A tryptophan sits at the end of a helix in YajD, a putative HNH nuclease from Clostridium perfringens, just before a loop rich in isoleucine. This patch is the target of an antibody Fv. All structures and binding changes described here are computed, not measured in the lab.

Target sequence: MIYTICGKCGDKIKVGTKCERCTKEAYRQYKHYRKDKREQQFYANNQWKTLSEIIKRRYLGMCLNCWDKGIIEMCTTTHHIIELKEDWNRRLDKDNLIPLCTRCHQKIHNEYKNNKAIEQARLRDILKKYKETYKL

Starting Fv: VH: EVQLQQSGAELVKPGASVKLSCTASGFTFTDTPFHWVKQRPEQGLEWIGRIISEDGNTRYDPKFQGKATITADTSSNSAYLQVSSLTSEDTAVYYCARIERRRLGFGYWGQGTSVTVSS VL: DIQMTQTTSSLSASLGDRVTISCRASQDIYKILNWYQQKPDGTVKLLIYYADRLSSGVPSRFSGSGSGTDYSLTISNLEQEDVATYFCQQVLSFPTTFGGGTKLEIK

Here is the predicted structure of the unmutated complex.
Amino acid sequence: MIYTICGKCGDKIKVGTKCERCTKEAYRQYKHYRKDKREQQFYANNQWKTLSEIIKRRYLGMCLNCWDKGIIEMCTTTHHIIELKEDWNRRLDKDNLIPLCTRCHQKIHNEYKNNKAIEQARLRDILKKYKETYKL
Amino acid sequence: EVQLQQSGAELVKPGASVKLSCTASGFTFTDTPFHWVKQRPEQGLEWIGRIISEDGNTRYDPKFQGKATITADTSSNSAYLQVSSLTSEDTAVYYCARIERRRLGFGYWGQGTSVTVSS
Amino acid sequence: DIQMTQTTSSLSASLGDRVTISCRASQDIYKILNWYQQKPDGTVKLLIYYADRLSSGVPSRFSGSGSGTDYSLTISNLEQEDVATYFCQQVLSFPTTFGGGTKLEIK
């Protein structure tokens, strides 16, 4: 039985075989690339652009996170509460969409890193309270 | 017993600067901004700008950009308005105010601070 | 910027009257409008938010109405304590703007 060293990771492997670690890593990177490409195509699609503008108009162009805090601010983006990578089937669900300004969008993405479920629940509550306040 | 207490009246000369204060008590939300509103004699109300005390983020009406500077001190629960290069058009009552959450109404007002610019 | 216009700057009425104060926006503000009372001593109070919702502690003789660009504040059964200047305000977009005010006096 003859062995060599994988030229990429240094693992000991049998001559004439593929490195198991590097094969797993290549497959992981391929899956990540496909999800990123699908997401990019979704955001470029006219169906999404139309829905995003409908959502922004429905909420009067407001950043709803700012509204919740008593801050007058216009939205710049429509945020998916459940992210595309979490549940692709909710990508066009109006109840999963909340308009945000750039500052709030960035802060909320940072909160998702450590407290995603709590932050998602908070955003759903904001949508509920806004609809109740303005009878939507 | 929510209150906004403002500093006292100011008599100042043209070309000088003035710094006004507004101290909040009885509020439970630190991320609700302080707003400043100007009212010249026998005139309407003009929104100057606001500060979010938590991160110091400010926004101004473009008319006041460079004329007004809003700052905050979270340890004293206070906000400040500095008005620079004073002219007679800066003679006014200056109010601080805060918005009620989820209503976008200025539900809380200070008593106002009179600034008189006189040579 | 959204311009807010109160064409009536001064209004005189008798105790017990019903008065209406008008406010017009330069564009649709979707009822995102407040009304304020400023007493002669300078004290400012929020009366109405979202065009027709009473703020806490405001007497029911105050009411708001309107949509689009045209809004009104109505005071039923006018009382002496209602001597004040009344301002509308849009809070839809930055910068928030106020109407010029309507001064109400009792004759």
């Amino acid at each position: 039985m003859i062995y060599t060293i994988c030229g990429k990771c240094g693992d000991k492997i049998k001559v004439g075989t593929k490195c198991e670690r590097c094969t797993k890593e290549a497959y992981r990177q391929y899956k990540h690339y496909r999800k990123d490409k699908r997401e990019q195509q979704f955001y470029a699609n006219n169906q999404w652009k139309t829905l995003s503008e409908i959502i922004k108009r429905r909420y009067l162009g407001m950043c709803l996170n700012c509204w919740d805090k008593g801050i007058i601010e216009m939205c710049t983006t429509t945020h998916h509460i459940i992210e595309l990578k979490e549940d692709w089937n909710r990508r066009l669900d109006k109840d999963n969409l909340i308009p945000l300004c750039t500052r709030c969008h960035q802060k909320i993405h940072n909160e998702y890193k450590n407290n995603k479920a709590i932050e998602q629940a908070r955003l759903r509550d904001i949508l509920k309270k806004y609809k109740e306040t303005y009878k939507l | 017993e929510v209150q906004l207490q403002q500093s006292g009246a100011e008599l100042v000369k043209p070309g000088a600067s003035v710094k006004l204060s507004c101290t909040a008590s009885g509020f439970t939300f630190t991320d609700t901004p302080f707003h400043w509103v100007k009212q010249r004699p026998e005139q309407g109300l003009e929104w100057i700008g606001r500060i979010i005390s938590e991160d110091g983020n400010t926004r101004y009406d473009p008319k006041f950009q460079g004329k007004a500077t809003i700052t905050a001190d979270t340890s004293s629960n206070s906000a400040y308005l500095q008005v620079s290069s004073l002219t007679s058009e800066d003679t006014a009552v200056y109010y601080c105010a805060r918005i009620e959450r989820r209503r976008l109404g200025f539900g809380y007002w200070g008593q106002g601070t009179s600034v008189t610019v006189s040579s | 910027d959204i311009q807010m216009t109160q064409t009536t700057s001064s209004l005189s009425a008798s105790l017990g009257d019903r008065v209406t104060i008008s406010c017009r926006a330069s564009q649709d503000i979707y009822k995102i409008l407040n009304w304020y009372q400023q007493k002669p001593d300078g004290t400012v109070k929020l009366l109405i938010y979202y065009a027709d919702r009473l703020s806490s502690g405001v007497p029911s003789r105050f009411s708001g109405s309107g949509s689009g660009t045209d809004y009104s504040l109505t005071i039923s059964n006018l009382e002496q304590e209602d001597v004040a200047t009344y301002f509308c305000q849009q809070v839809l977009s930055f910068p928030t703007t106020f109407g010029g005010g309507t001064k109400l006096e009792i004759k």

Residues are numbered sequentially along each chain. The Fv covers target W67, D68 and K69, the loop from G70 to M74, and neighbors including L60, M62 and Y134. Each mutant is compared with the baseline, the best design so far.

Consider heavy T32H + heavy D55S + light Y50Q. Heavy T32 grazes target K69, heavy D55 forms salt bridges with target R103 and K107, and light Y50 rests on target Y134. This sequence is predicted to bind more loosely. The glutamine keeps Y134 and hydrogen-bonds to the target T133 backbone, but the histidine and serine find no steady partner. The lost salt bridges, including one from heavy D31 to K69, probably outweigh the new bond.

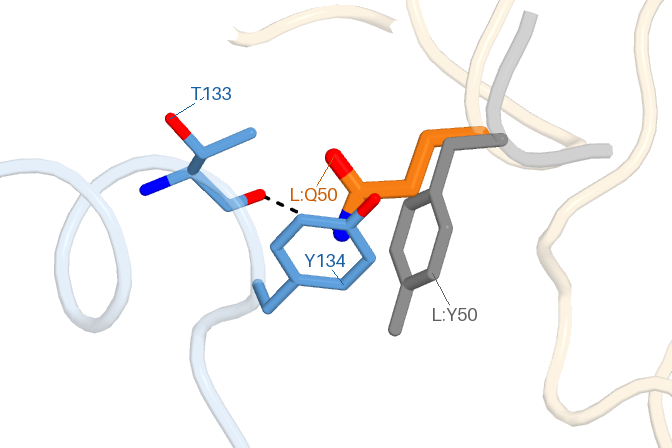
Light Y50Q beside target T133 and Y134, with the old side chain gray, the new one orange and target residues blue. Throughout, dashed lines are the polar contacts of just the one model drawn; some don't hold up in repeat predictions, and the text doesn't count them.

Heavy D31N + heavy R102K alters two charged residues. In CDR-H1, D31 pairs with target K69; in CDR-H3, R102 lies against target W67 and K129 and bridges to D68 and D125. Together, the mutations appear to disfavor binding strongly in the model. No reliable pose emerges, so contacts cannot explain the result, although asparagine lacks aspartate's charge and lysine is less suited than arginine to spanning two carboxylates.

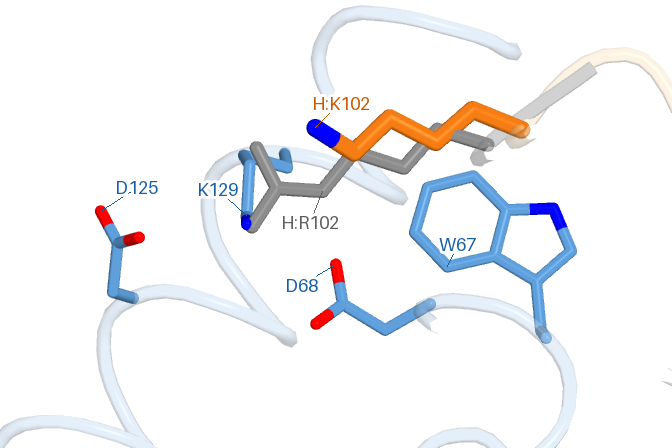
Heavy R102K with target W67, D68, D125 and K129.

In light Y30S + light L92F, the tyrosine starts against target L60, while the leucine only brushes L60 and M62. Predicted binding gets worse. Serine scarcely reaches L60 and phenylalanine makes no lasting contact, which suggests poorer cover for this hydrophobic patch.

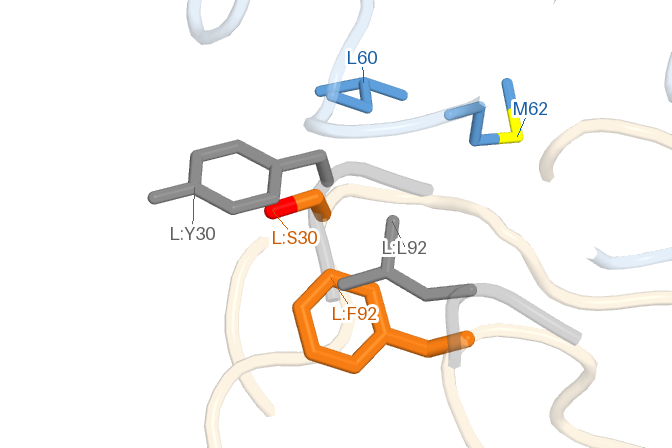
Light Y30S and L92F with target L60 and M62.

Heavy D31T + heavy R59Q + light Y50F replaces the salt-bridge partners of target K69 and E73 and a ring lying on target Y134. The modelled variant is seemingly a weaker binder. Phenylalanine preserves the ring contact, so the two neutralized charges are the likelier cause.

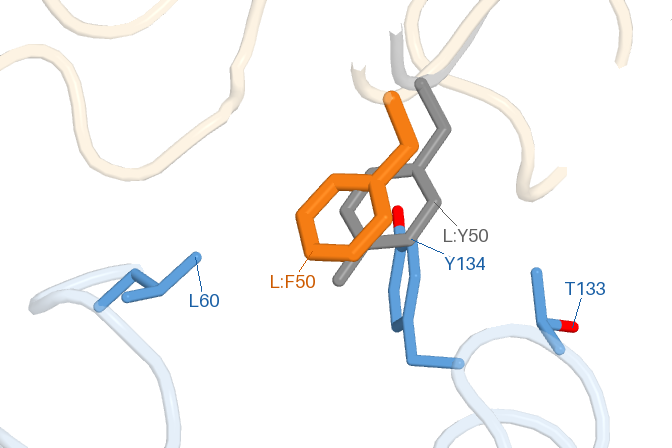
Light Y50F with target L60, T133 and Y134.

Heavy I52A + heavy L104Q + light F94W changes three hydrophobic residues. I52 meets target I71, L104 nestles against target M62, W67 and G70, and F94 skims target I72. Following these mutations, the predicted complex is far less stable. The pose is too uncertain to read, but shrinking one nonpolar contact and making another polar plausibly undermines the hydrophobic center.

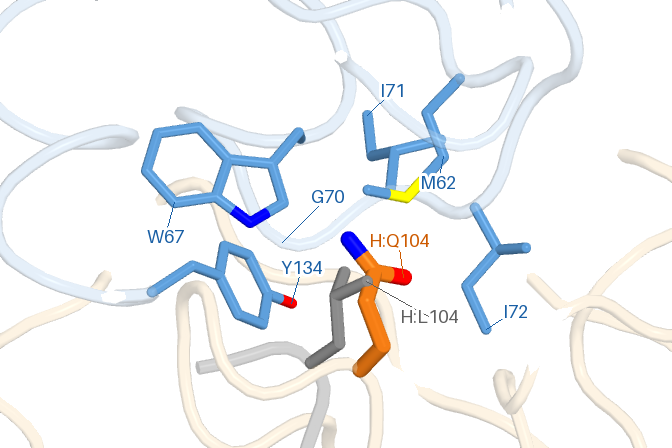
Heavy L104Q with target M62, W67, G70, I71, I72 and Y134.

Heavy I99T + light V91A trims two side chains that press on target I72, the isoleucine also touching G70. This sequence is predicted to bind more tightly and becomes the baseline. Threonine hydrogen-bonds to the G70 backbone, alanine still meets I72, and heavy R102 gains backbone hydrogen bonds with target W67 and D68. Smaller side chains may let the target loop settle closer.

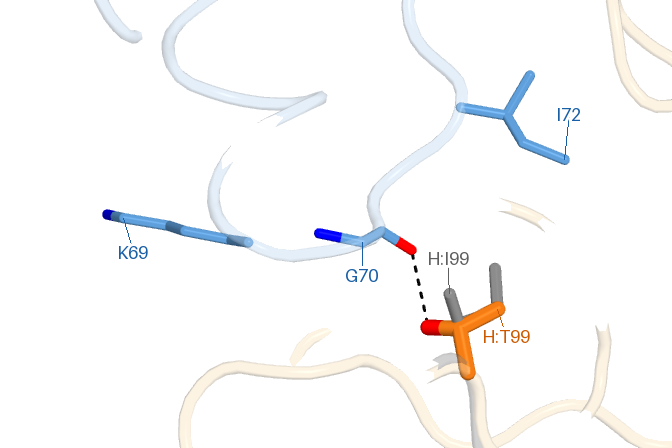
Heavy I99T with target K69, G70 and I72.

Heavy E100P + heavy R102Y + light F94Y involves a glutamate grazing target G70, the arginine bridging target D68 and D125, and a ring now lying on target I72 and E73. The combination appears to disfavor binding in the model. Heavy Y102 keeps the packing and hydrogen-bonds to target K129, and light Y94 bonds to the I72 backbone. These gains apparently fail to replace two salt bridges, though proline may also strain CDR-H3.

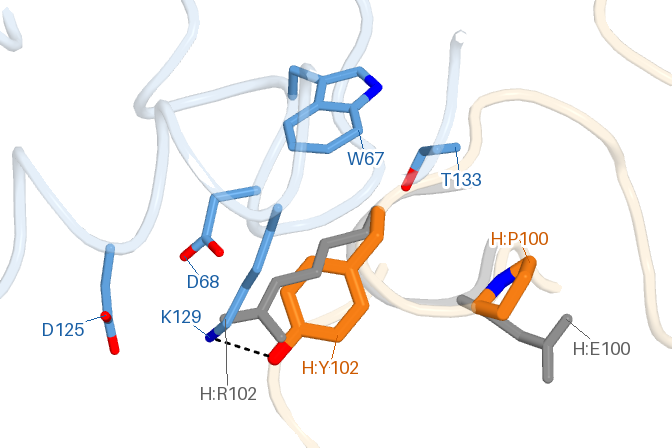
Heavy R102Y and E100P with target W67, D68, D125, K129 and T133.

In heavy T99D + heavy L104Y, the threonine is the one bonded to target G70, and the leucine touches target M62, W67, G70 and I72. Predicted binding gets much worse. Aspartate loses the hydrogen bond, and tyrosine lies along G70 to I72, abandoning M62 and W67. A charge and a bulky ring probably fit poorly in this close, nonpolar space.

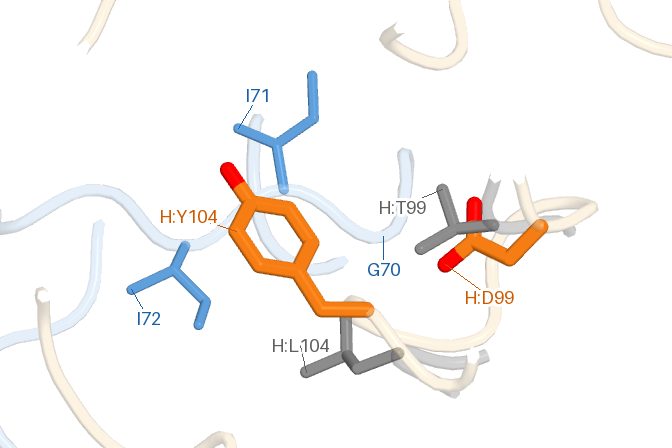
Heavy L104Y and T99D with target G70, I71 and I72, the old binder superimposed on the new pose.

Heavy R102N + light Y30M + light Y50V exchanges the bridging arginine and the tyrosines on target L60 and Y134. The modelled variant is seemingly a weaker binder. Methionine and valine keep those partners, and asparagine hydrogen-bonds to target D68, but the salt bridges to D68 and D125 disappear. Missing charge and smaller packing surfaces may both contribute.

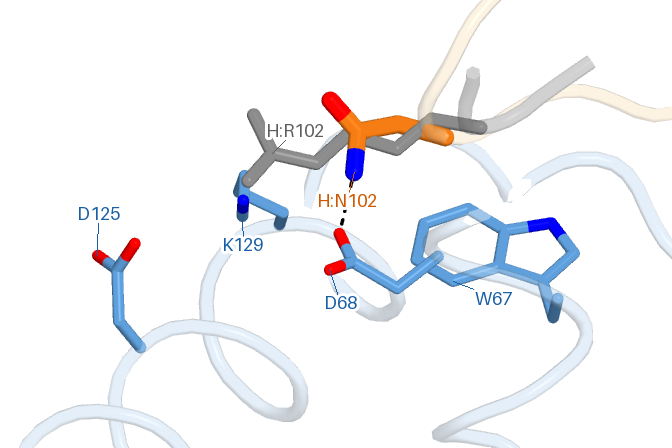
Heavy R102N with target W67, D68, D125 and K129.

Light I32F + light S93T enlarges a CDR-L1 residue set among target L60, M62 and Y134 and a CDR-L3 residue just reaching target I72. The resulting complex is predicted to be more stable, and both mutations join the baseline. Phenylalanine keeps all three partners, perhaps filling the space between them better, while threonine only brushes target I72 and M74.

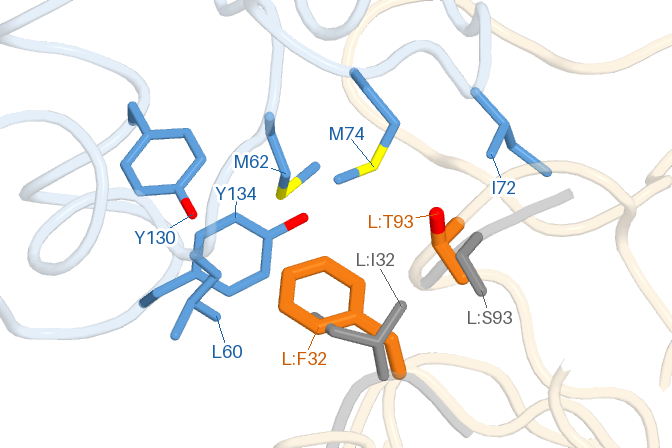
Light I32F and S93T with target L60, M62, I72, M74, Y130 and Y134.

In heavy D31T + light A91E, the aspartate now simply rests on target K69, and the alanine lightly touches target I72. This sequence is predicted to bind much more loosely. Threonine retains K69, glutamate presses on I72, and heavy R102 and L104 each lose a contact with target W67. Burying a carboxylate against isoleucine is the likely penalty.

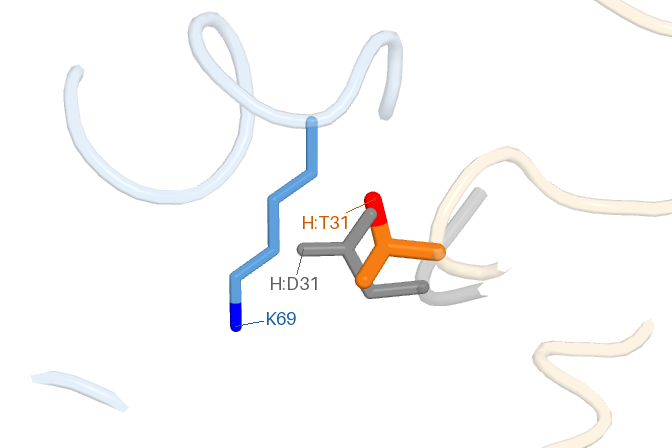
Heavy D31T with target K69.

Light T93K + light F94Y changes two residues that skim target I72, the threonine also grazing M74. The pair appears binding-neutral in the model, and the baseline stands. Lysine lies against M74, while tyrosine barely reaches target I72 and E73, suggesting a tolerant edge of the interface.

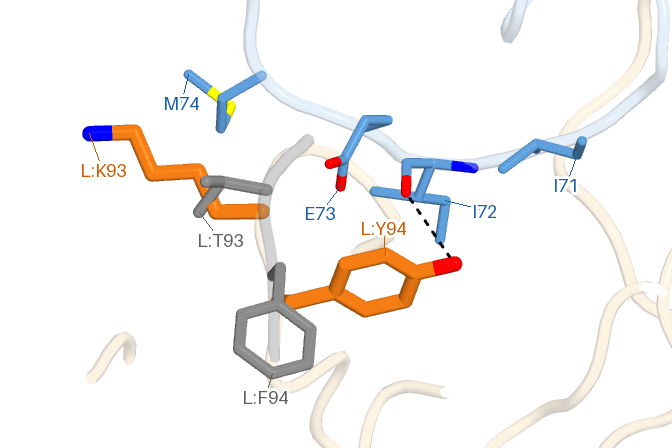
Light T93K and F94Y with target I71, I72, E73 and M74.

Heavy D31K + light Y30W replaces the residues resting on target K69 and L60, respectively. Predicted binding gets worse. The lysine hardly touches K69, perhaps repelled by its like charge. Tryptophan keeps L60, but light L92 loses it, so the larger ring may crowd its neighbor.

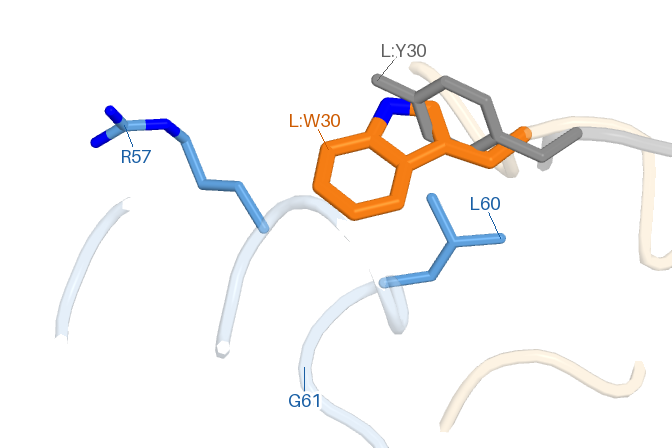
Light Y30W with target R57, L60 and G61.

Heavy P33A + light A91V + light T93S shrinks a proline lying on target I71 and reverts two residues that graze target I72. The modelled variant is seemingly no different as a binder and is not kept. Alanine loosens the I71 contact, valine packs against I72, and serine remains peripheral. This hints that heavy T99 and light F32 supplied most of the earlier gains, although P33A clouds the comparison.

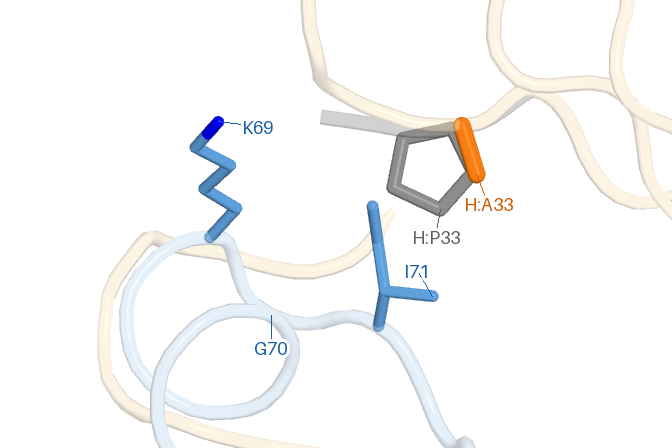
Heavy P33A with target K69, G70 and I71.

Heavy P33G + heavy N57Y + heavy T99G alters the proline on target I71, a CDR-H2 asparagine on target R103, and the threonine bonded to target G70. The predicted complex is more stable, making this mutant the baseline. Neither glycine holds a steady contact, so threonine's hydrogen bond is evidently dispensable. Tyrosine lies against R103, while heavy R50 newly packs on I71 and hydrogen-bonds to the target I72 backbone. Extra room for the loop and a ring beside the arginine may both help.

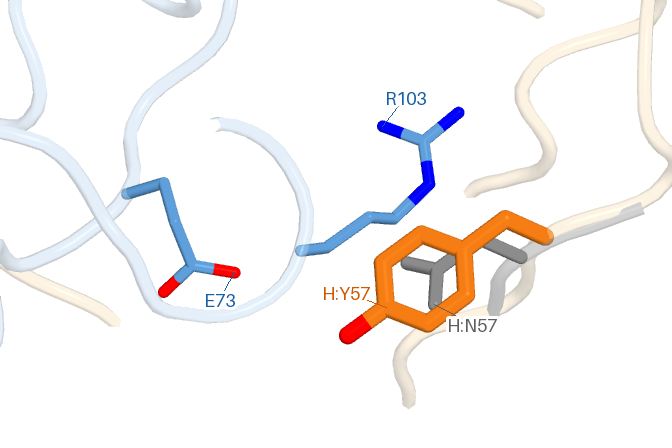
Heavy N57Y with target E73 and R103.

In heavy T32I + heavy R102G + heavy L104I, the threonine grazes target K69 and I71, the arginine bridges target D68 and D125, and the leucine spans target M62, W67 and G70 to I72. This sequence is predicted to bind much more loosely. Heavy I32 stays marginal, glycine keeps only a backbone bond to D68, and I104 loses M62 and I71. Weakening both CDR-H3 anchors is the probable cause.

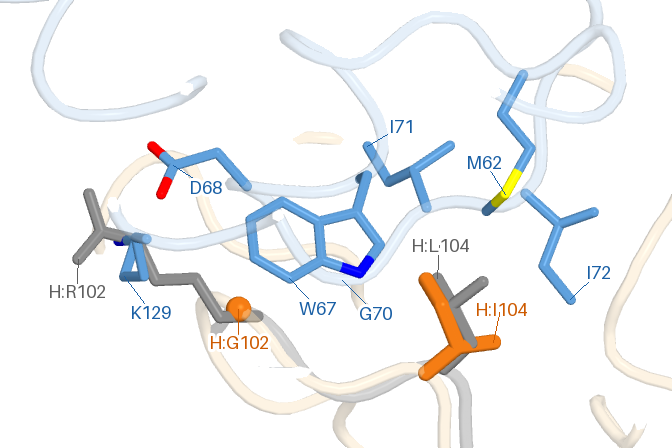
Heavy L104I and R102G with target M62, W67, D68, G70, I71, I72 and K129.

The best design carries heavy P33G + N57Y + I99G and light I32F + V91A + S93T. Its interface is modelled with confidence, and its predicted binding is far better than that of the starting Fv.

Final Fv: VH: EVQLQQSGAELVKPGASVKLSCTASGFTFTDTGFHWVKQRPEQGLEWIGRIISEDGYTRYDPKFQGKATITADTSSNSAYLQVSSLTSEDTAVYYCARGERRRLGFGYWGQGTSVTVSS VL: DIQMTQTTSSLSASLGDRVTISCRASQDIYKFLNWYQQKPDGTVKLLIYYADRLSSGVPSRFSGSGSGTDYSLTISNLEQEDVATYFCQQALTFPTTFGGGTKLEIK

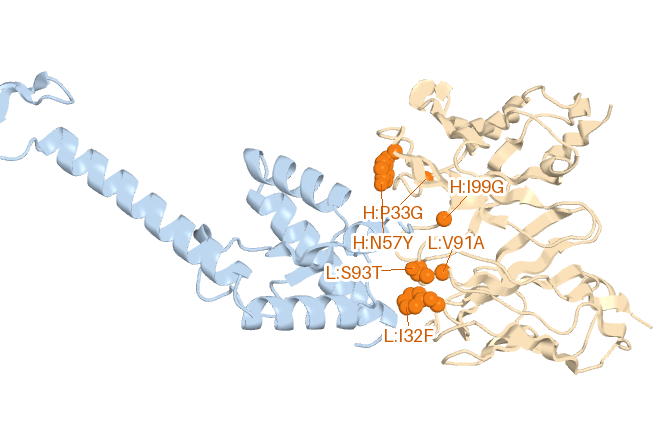
The whole final complex, with the target pale blue, the binder pale orange and the side chains that differ from the start as orange spheres.

Because the mutations come in groups, each preference is an inference. The predictions favor two CDR-H3 anchors: arginine at heavy 102, bridging target D68 and D125, and leucine at heavy 104, against target M62, W67 and the G70 to I72 loop. That loop seems to want room, with small, uncharged residues at heavy 33 and 99 and a small nonpolar one at light 91. Aromatic rings at light 30, 32 and 50 suit target L60, M62 and Y134. Around the rim, the predictions favor keeping heavy R50 and R59 opposite target E73, heavy D55 and Y57 by target R103, and heavy D31 near target K69, while light 93 and 94 tolerate some variety. They disfavor breaking the salt bridges, placing acidic side chains against target G70 or I72, and changing the shape or polarity of heavy L104.